Biochemist: The target is a DUF721 domain-containing protein from unclassified bacteria.

Target sequence: MDKLSDFLNSSLNNKGLSGATGGAVVCFWADEWGKGRFKPISYFRGVLKVSVDSASAAQELQMESHKLIKHLNLIAAQNNGPKVREIRIVNIE

Starting nanobody, numbered sequentially: QVQLVESGGALVQPGGSLRLSCAASGFTLRDYFVRWYRQAPGKEREWVAGMLYSLGLTSYEDSVKGRFTISRDDARNTVYLQMNSLKPEDTAVYYCNVFLNRDYWGQGTQVTVSS

The two are predicted to dock like this:
């Protein structure tokens, strides 16, 4: 187990917090992966909702969504966190 | 009513420092993912940094990493952005953002880095 995994598990266990904290964790790691190319909005029951600021950004994210899902689920498996099954684009500016 | 108010923006010289504040009312920041964005004139709003404080997690856009630091003060229900080694390209209106049942934004605070 790596240092980050140990930290996340300890923090979640120590606080005993609900799925709201788990959903915020998904959004946080999606931001870290995406570095502003899209905006993670919320997570609920396997669905990560995101917004983008252009049609081209939407197309890029759709093409990469399986990589993002795989990345987020690796983190979830390492930290006993919530799983992602779908990236849903809910707003295009 | 939910409200975010940014403050601390100023005119500073290159290499200078500023500390921005985002004060929250109508909800407790403690359990939320808080983000900073910025928007330069004629450009789209861009993500700068994010914090999930209850878990001690922070992340930063590559161009600000090592120069900017997010922190919070739970007693004041406030998030800070410490900006060091400021550059002219950091000139922008800075906004804080949370998602509760929808996105909430502050009004923004102007940072100008110019000699």

Structural biologist: Every structure here, and every gain, loss or unchanged result, is computed rather than measured.

Biochemist: What happens with F to V at nanobody position 99 and N to D at position 101?

Structural biologist: A large predicted loss. In CDR3, F99 rests against target I41 and S42, while N101 has no steady partner. The variant cannot be placed reliably, and neither swap can be blamed alone.

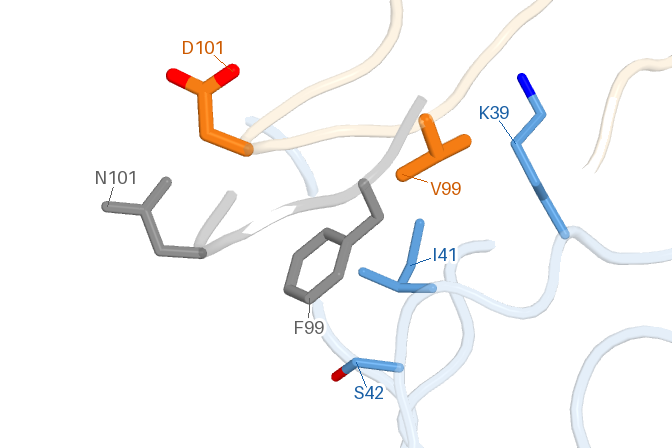
F to V at 99 and N to D at 101 near target K39, I41 and S42, with old side chains gray, new ones orange and target residues blue. These views use one predicted model apiece and draw its polar contacts as dashes; the text goes by what most predictions agree on, which may be fewer bonds.

Biochemist: And G to W at position 56, with S to R at position 59?

Structural biologist: Predicted affinity falls sharply. These small CDR2 residues lie by target aromatics, G56 grazing F7 and S59 touching F28. The added bulk may not fit, though no dependable complex emerges to show it.

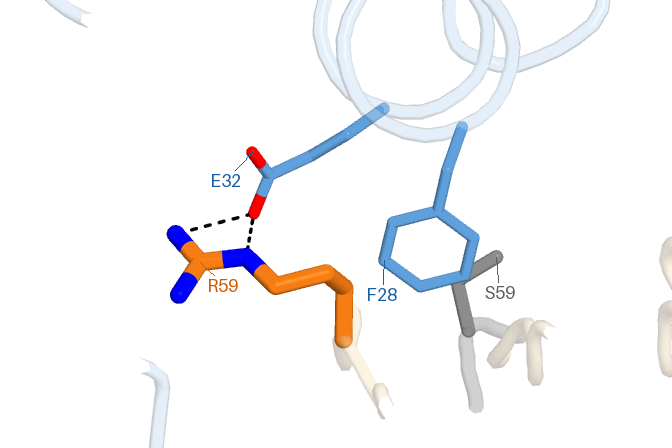
S to R at 59, with target F28 and E32.

Biochemist: What about N to W at position 97 alone?

Structural biologist: It comes out far behind in the prediction. N97 in CDR3 hydrogen-bonds to target K39. Tryptophan removes the accepting oxygen and adds a large ring, which may explain why the binding geometry becomes uncertain.

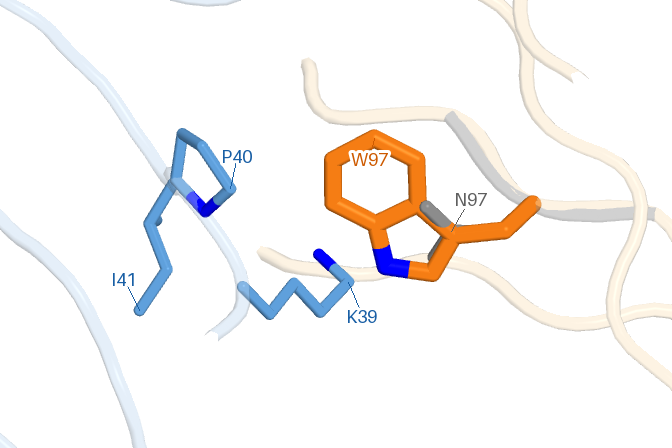
N to W at 97, overlaid on the earlier pose, with target K39, P40 and I41.

Biochemist: Next is F to I at position 33, with F to V at position 99.

Structural biologist: A large predicted gain, giving a new parent sequence. In CDR1, I33 keeps target C27 and F28 but leaves D31. V99 keeps target I41, trading S42 for K39. Nanobody Y37 loses its contact with K39, but like-charge pairings also disappear, between nanobody R35 and target K39 and between nanobody E44 and target D53. Smaller side chains may let the surfaces settle together, though the credit belongs to the pair.

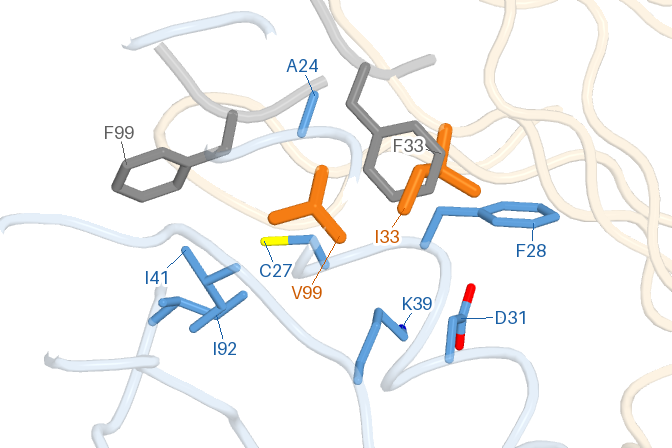
F to I at 33 and F to V at 99, with target A24, C27, F28, D31, K39, I41 and I92.

Biochemist: From there, how about I to S at position 33 and L to F at position 55?

Structural biologist: The predicted effect is strongly negative, with no trustworthy placement. Serine removes hydrophobic bulk facing target C27 and F28, while phenylalanine enlarges a CDR2 residue that only brushes target L4 and V25. Either could matter.

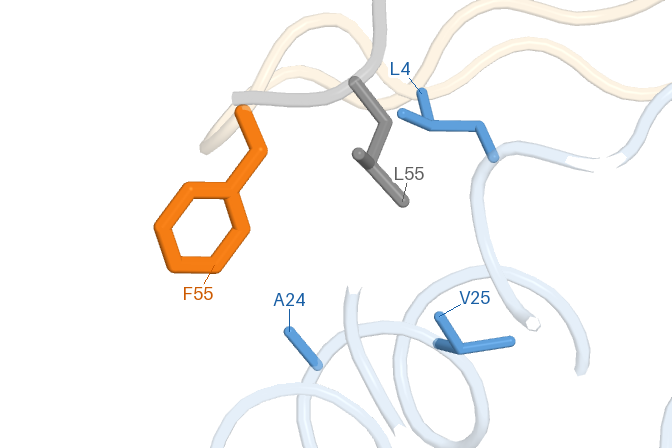
L to F at 55, with target L4, A24 and V25.

Biochemist: What do L to I at position 52 and L to M at position 57 do?

Structural biologist: Predicted affinity drops steeply. I52 keeps target V25 and F28 but loses A24. M57 adds target F7, L8 and W29 to leucine's L4 and F28, so wider contact is no guarantee. Isoleucine's branching near the backbone may fit this helical surface poorly.

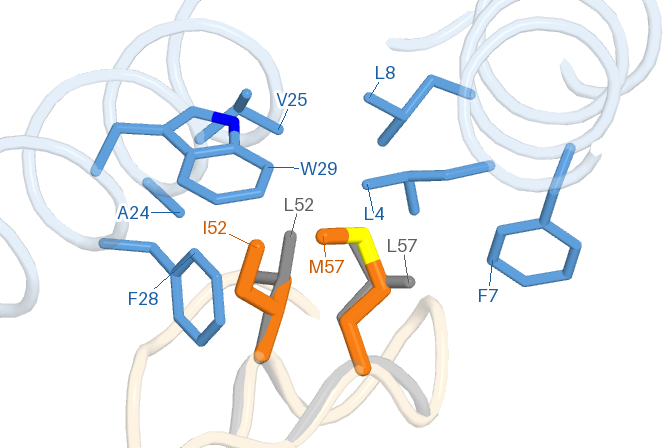
L to M at 57 and L to I at 52, with the old binder overlaid on the new pose, beside target L4, F7, L8, A24, V25, F28 and W29.

Biochemist: This round has I to K at position 33 and D to Y at position 103.

Structural biologist: A heavy predicted loss, and the pose is unresolved. Lysine brings charge to the nonpolar patch at target C27 and F28. Tyrosine removes the salt bridge to target K39 made by D103, which also touches target I92. Both are plausible costs.

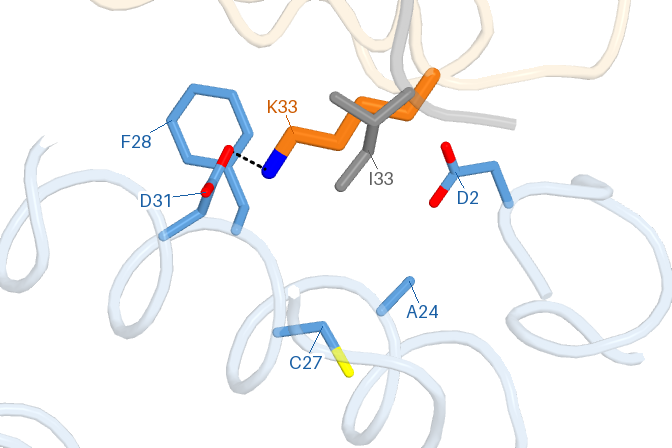
I to K at 33, with target D2, A24, C27, F28 and D31.

Biochemist: And G to E at position 50?

Structural biologist: The variant lands far behind in the prediction, without a credible pose. G50 in CDR2 just reaches target F28. Glutamate probably crowds that spot and brings negative charge near target D31 and E32.

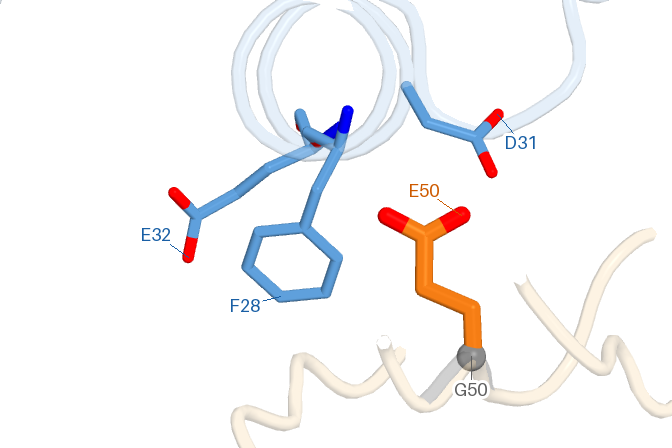
G to E at 50, overlaid on the earlier pose, with target F28, D31 and E32.

Biochemist: What about L to D at position 57 with N to D at position 97?

Structural biologist: Predicted affinity falls a long way. D97 gains a salt bridge to target K39, but D57 puts charge against hydrophobic target L4 and F28, which is probably costly. Although nanobody L100 picks up target A24 and C27, R35 loses its hydrogen bond to the target's P40 backbone, and V99 loses target I41.

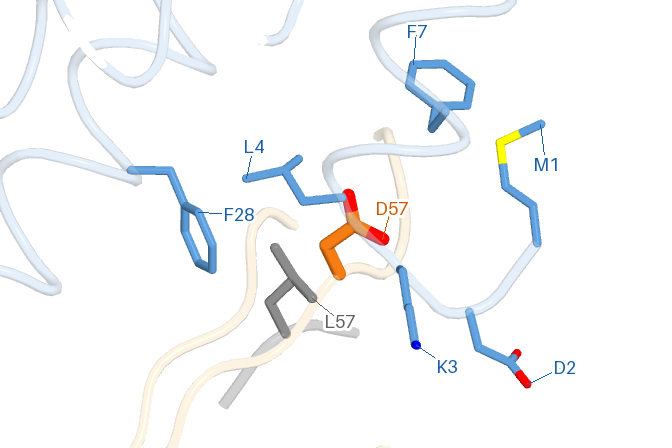
L to D at 57, with target M1, D2, K3, L4, F7 and F28.

Biochemist: How does I to A at position 33 fare alone?

Structural biologist: A large predicted loss, with no reliable complex. Alanine is nonpolar but probably too short to fill the space against target C27 and F28, so size seems to matter here.

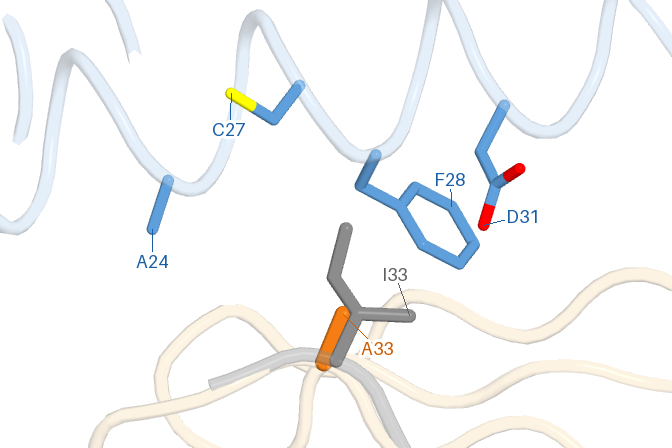
I to A at 33, overlaid on the earlier pose, with target A24, C27, F28 and D31.

Biochemist: And I to D at position 33, with Y to H at position 53?

Structural biologist: The predicted effect is severely negative, and the placement doubtful. Nanobody Y53 has no stable contact to lose, so I suspect the aspartate, which replaces hydrophobic packing with a charge near target D31.

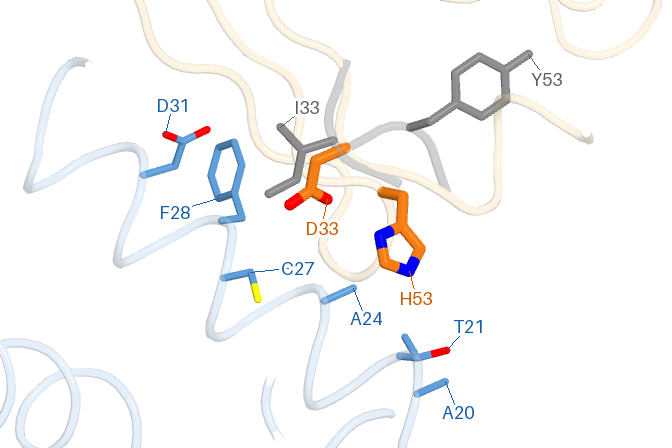
I to D at 33 and Y to H at 53, overlaid on the earlier pose, with target A20, T21, A24, C27, F28 and D31.

Biochemist: Next come L to V at position 55 and V to Q at position 99.

Structural biologist: Predicted affinity falls. V55 meets target F7 instead of brushing L4 and V25. Q99 gives up valine's packing against target K39 and I41 for glancing contacts with K39, P40, S51 and I92. A polar side chain may suit that strand less well.

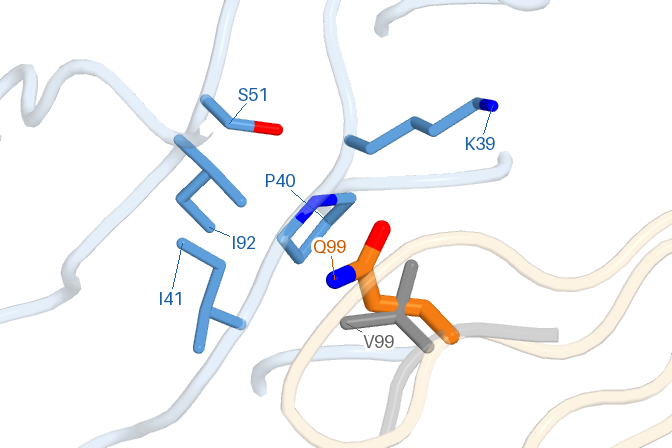
V to Q at 99, with target K39, P40, I41, S51 and I92.

Biochemist: What about I to V at position 33 and L to K at position 100?

Structural biologist: The pair comes out ahead in the prediction and becomes the parent sequence. V33 keeps target C27 and F28 and adds A24, while nanobody N97 regains its hydrogen bond to target K39. Position 100 has no steady contact before or after, so a snugger valine is plausible, though not isolated.

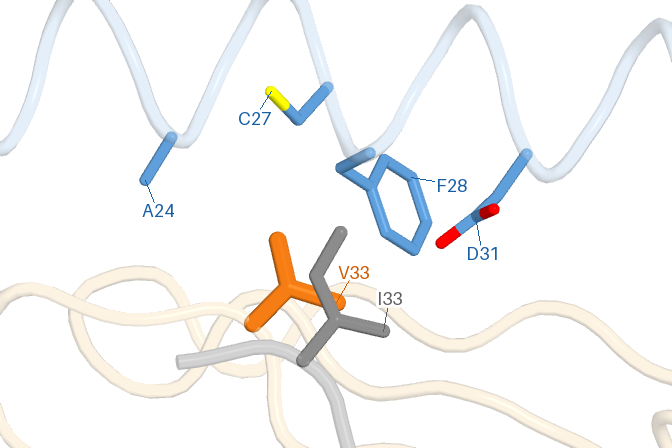
I to V at 33, with target A24, C27, F28 and D31.

Biochemist: Then V to A at position 33, with S to G at position 54?

Structural biologist: A large predicted loss. A33 retains only target A24, and G54 drops serine's light touch on target T21. Despite new packing elsewhere, the bond from nanobody N97 to target K39 also goes. Again, alanine looks too small.

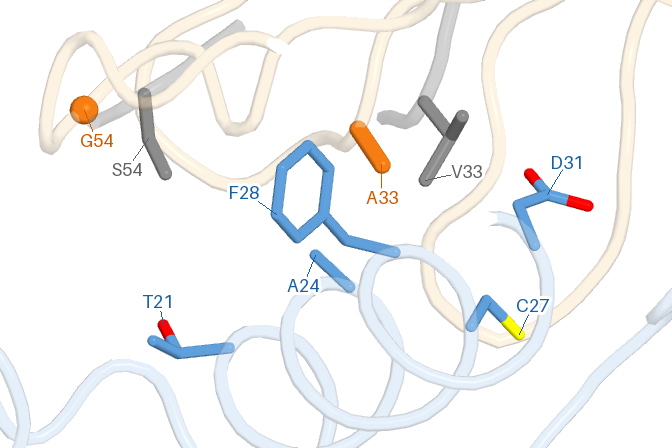
V to A at 33 and S to G at 54, with target T21, A24, C27, F28 and D31.

Biochemist: How about G to S at position 50?

Structural biologist: The predicted effect is positive, and this becomes the parent sequence. Where glycine only skims target F28, serine sits against F28 and D31 and hydrogen-bonds to D31. A small hydroxyl seems to suit a spot where glutamate does not.

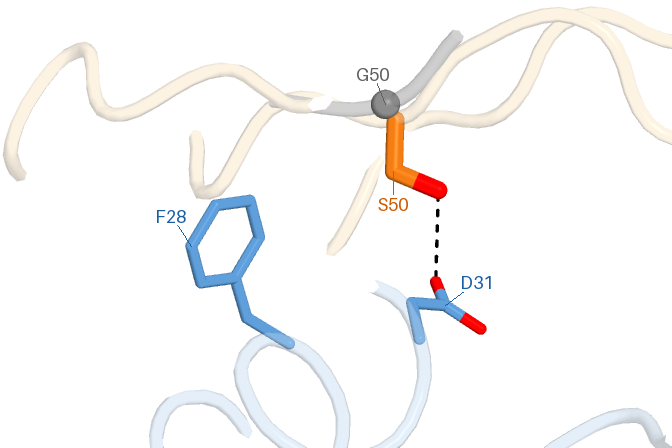
G to S at 50, with target F28 and D31.

Biochemist: And L to S at position 52, with N to I at position 97?

Structural biologist: Predicted affinity plunges, and no convincing pose remains. Serine gives up leucine's hydrophobic coverage of target A24, V25 and F28, and isoleucine cannot hydrogen-bond to target K39. Their costs cannot be separated.

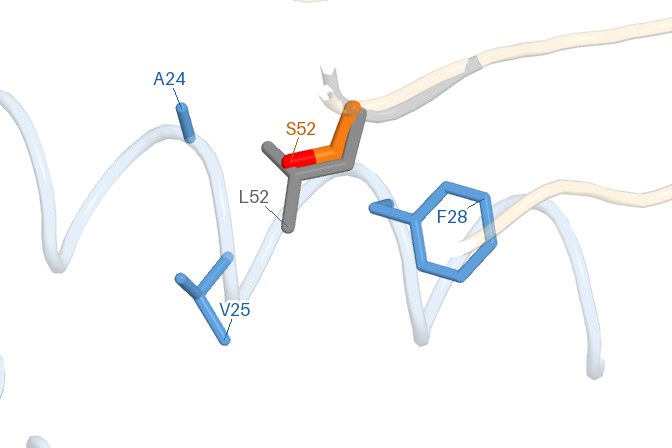
L to S at 52, overlaid on the earlier pose, with target A24, V25 and F28.

Biochemist: What follows from S to V at position 50 and S to H at position 59?

Structural biologist: A predicted loss. V50 still touches target F28 and D31, and H59 touches F28 and E32, but the serines' hydrogen bonds to those acids vanish. That may outweigh a salt bridge gained between nanobody D62 and target K35.

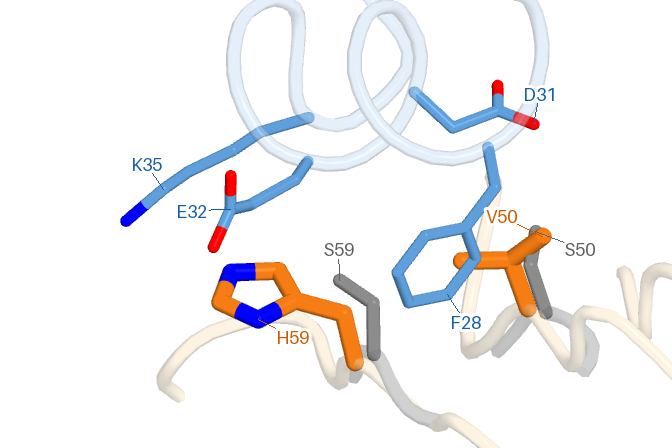
S to H at 59 and S to V at 50, with target F28, D31, E32 and K35.

Biochemist: What about Y to E at position 32 and N to R at position 97?

Structural biologist: They come out far behind in the prediction, with the complex poorly defined. Nanobody Y32 only grazes target A24. Arginine replaces the hydrogen-bond partner of target K39 with a like charge, making repulsion a likely contributor.

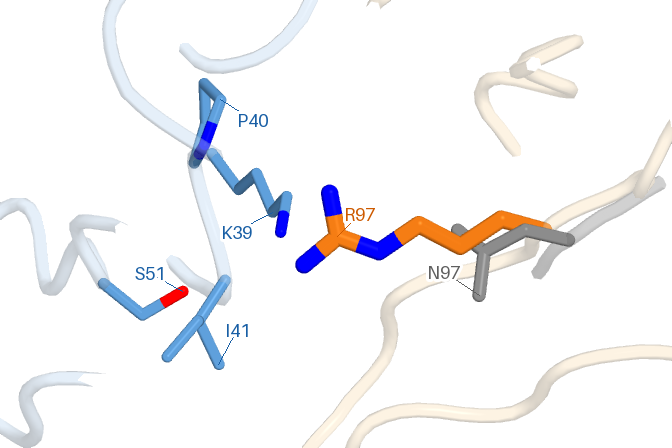
N to R at 97, with target K39, P40, I41 and S51.

Biochemist: And L to I at position 57, with N to D at position 101?

Structural biologist: Predicted affinity is essentially unchanged, so the parent sequence stays. Isoleucine keeps leucine's contacts with target F28 and W29, and position 101 still has no steady partner. The opening round's swaps thus each appear in a tolerated variant, and the contacts do not explain their joint loss.

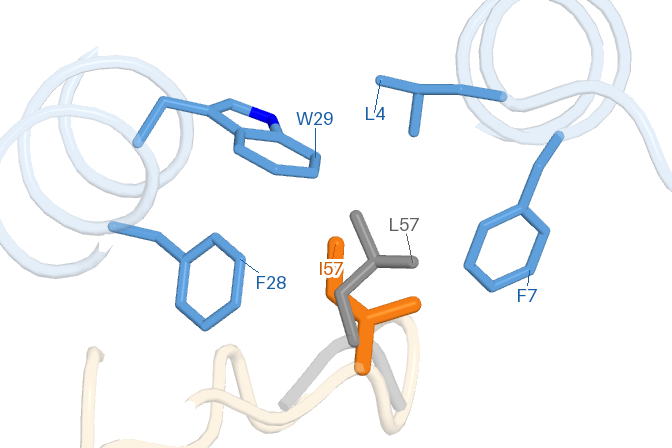
L to I at 57, with target L4, F7, F28 and W29.

Biochemist: Which design is best overall?

Structural biologist: The one carrying V33, S50, V99 and K100, far ahead of the start in the prediction and with a confidently modelled interface.

Final sequence: QVQLVESGGALVQPGGSLRLSCAASGFTLRDYVVRWYRQAPGKEREWVASMLYSLGLTSYEDSVKGRFTISRDDARNTVYLQMNSLKPEDTAVYYCNVVKNRDYWGQGTQVTVSS

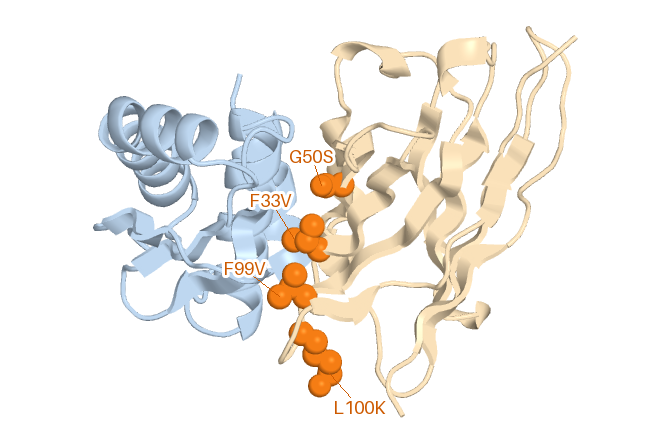
The final complex, with the target pale blue, the nanobody pale orange and side chains that differ from the start as orange spheres.

Biochemist: So what does this target want from a binder?

Structural biologist: The predictions favor close-fitting hydrophobic side chains on the target helix around F28: valine at nanobody position 33, leucine at 52, and leucine or isoleucine at 57. Beside them, serines at 50 and 59 bond to target D31 and E32, while nanobody R35 pairs with D31 and the target's P40 backbone.

On the target strand, they favor nanobody N97 and D103 as polar partners for K39, with a compact valine at 99 against I41. In the nanobody framework, Y37 also meets target K39, and W47 covers target K35 and G36.

They disfavor alanine at nanobody position 33, glutamate at 50 and tryptophan at 97. With less certainty, since those swaps come paired, they argue against polar or charged residues at 33, 52 and 57, and against giving up the hydrogen bonds at 50, 59 and 97.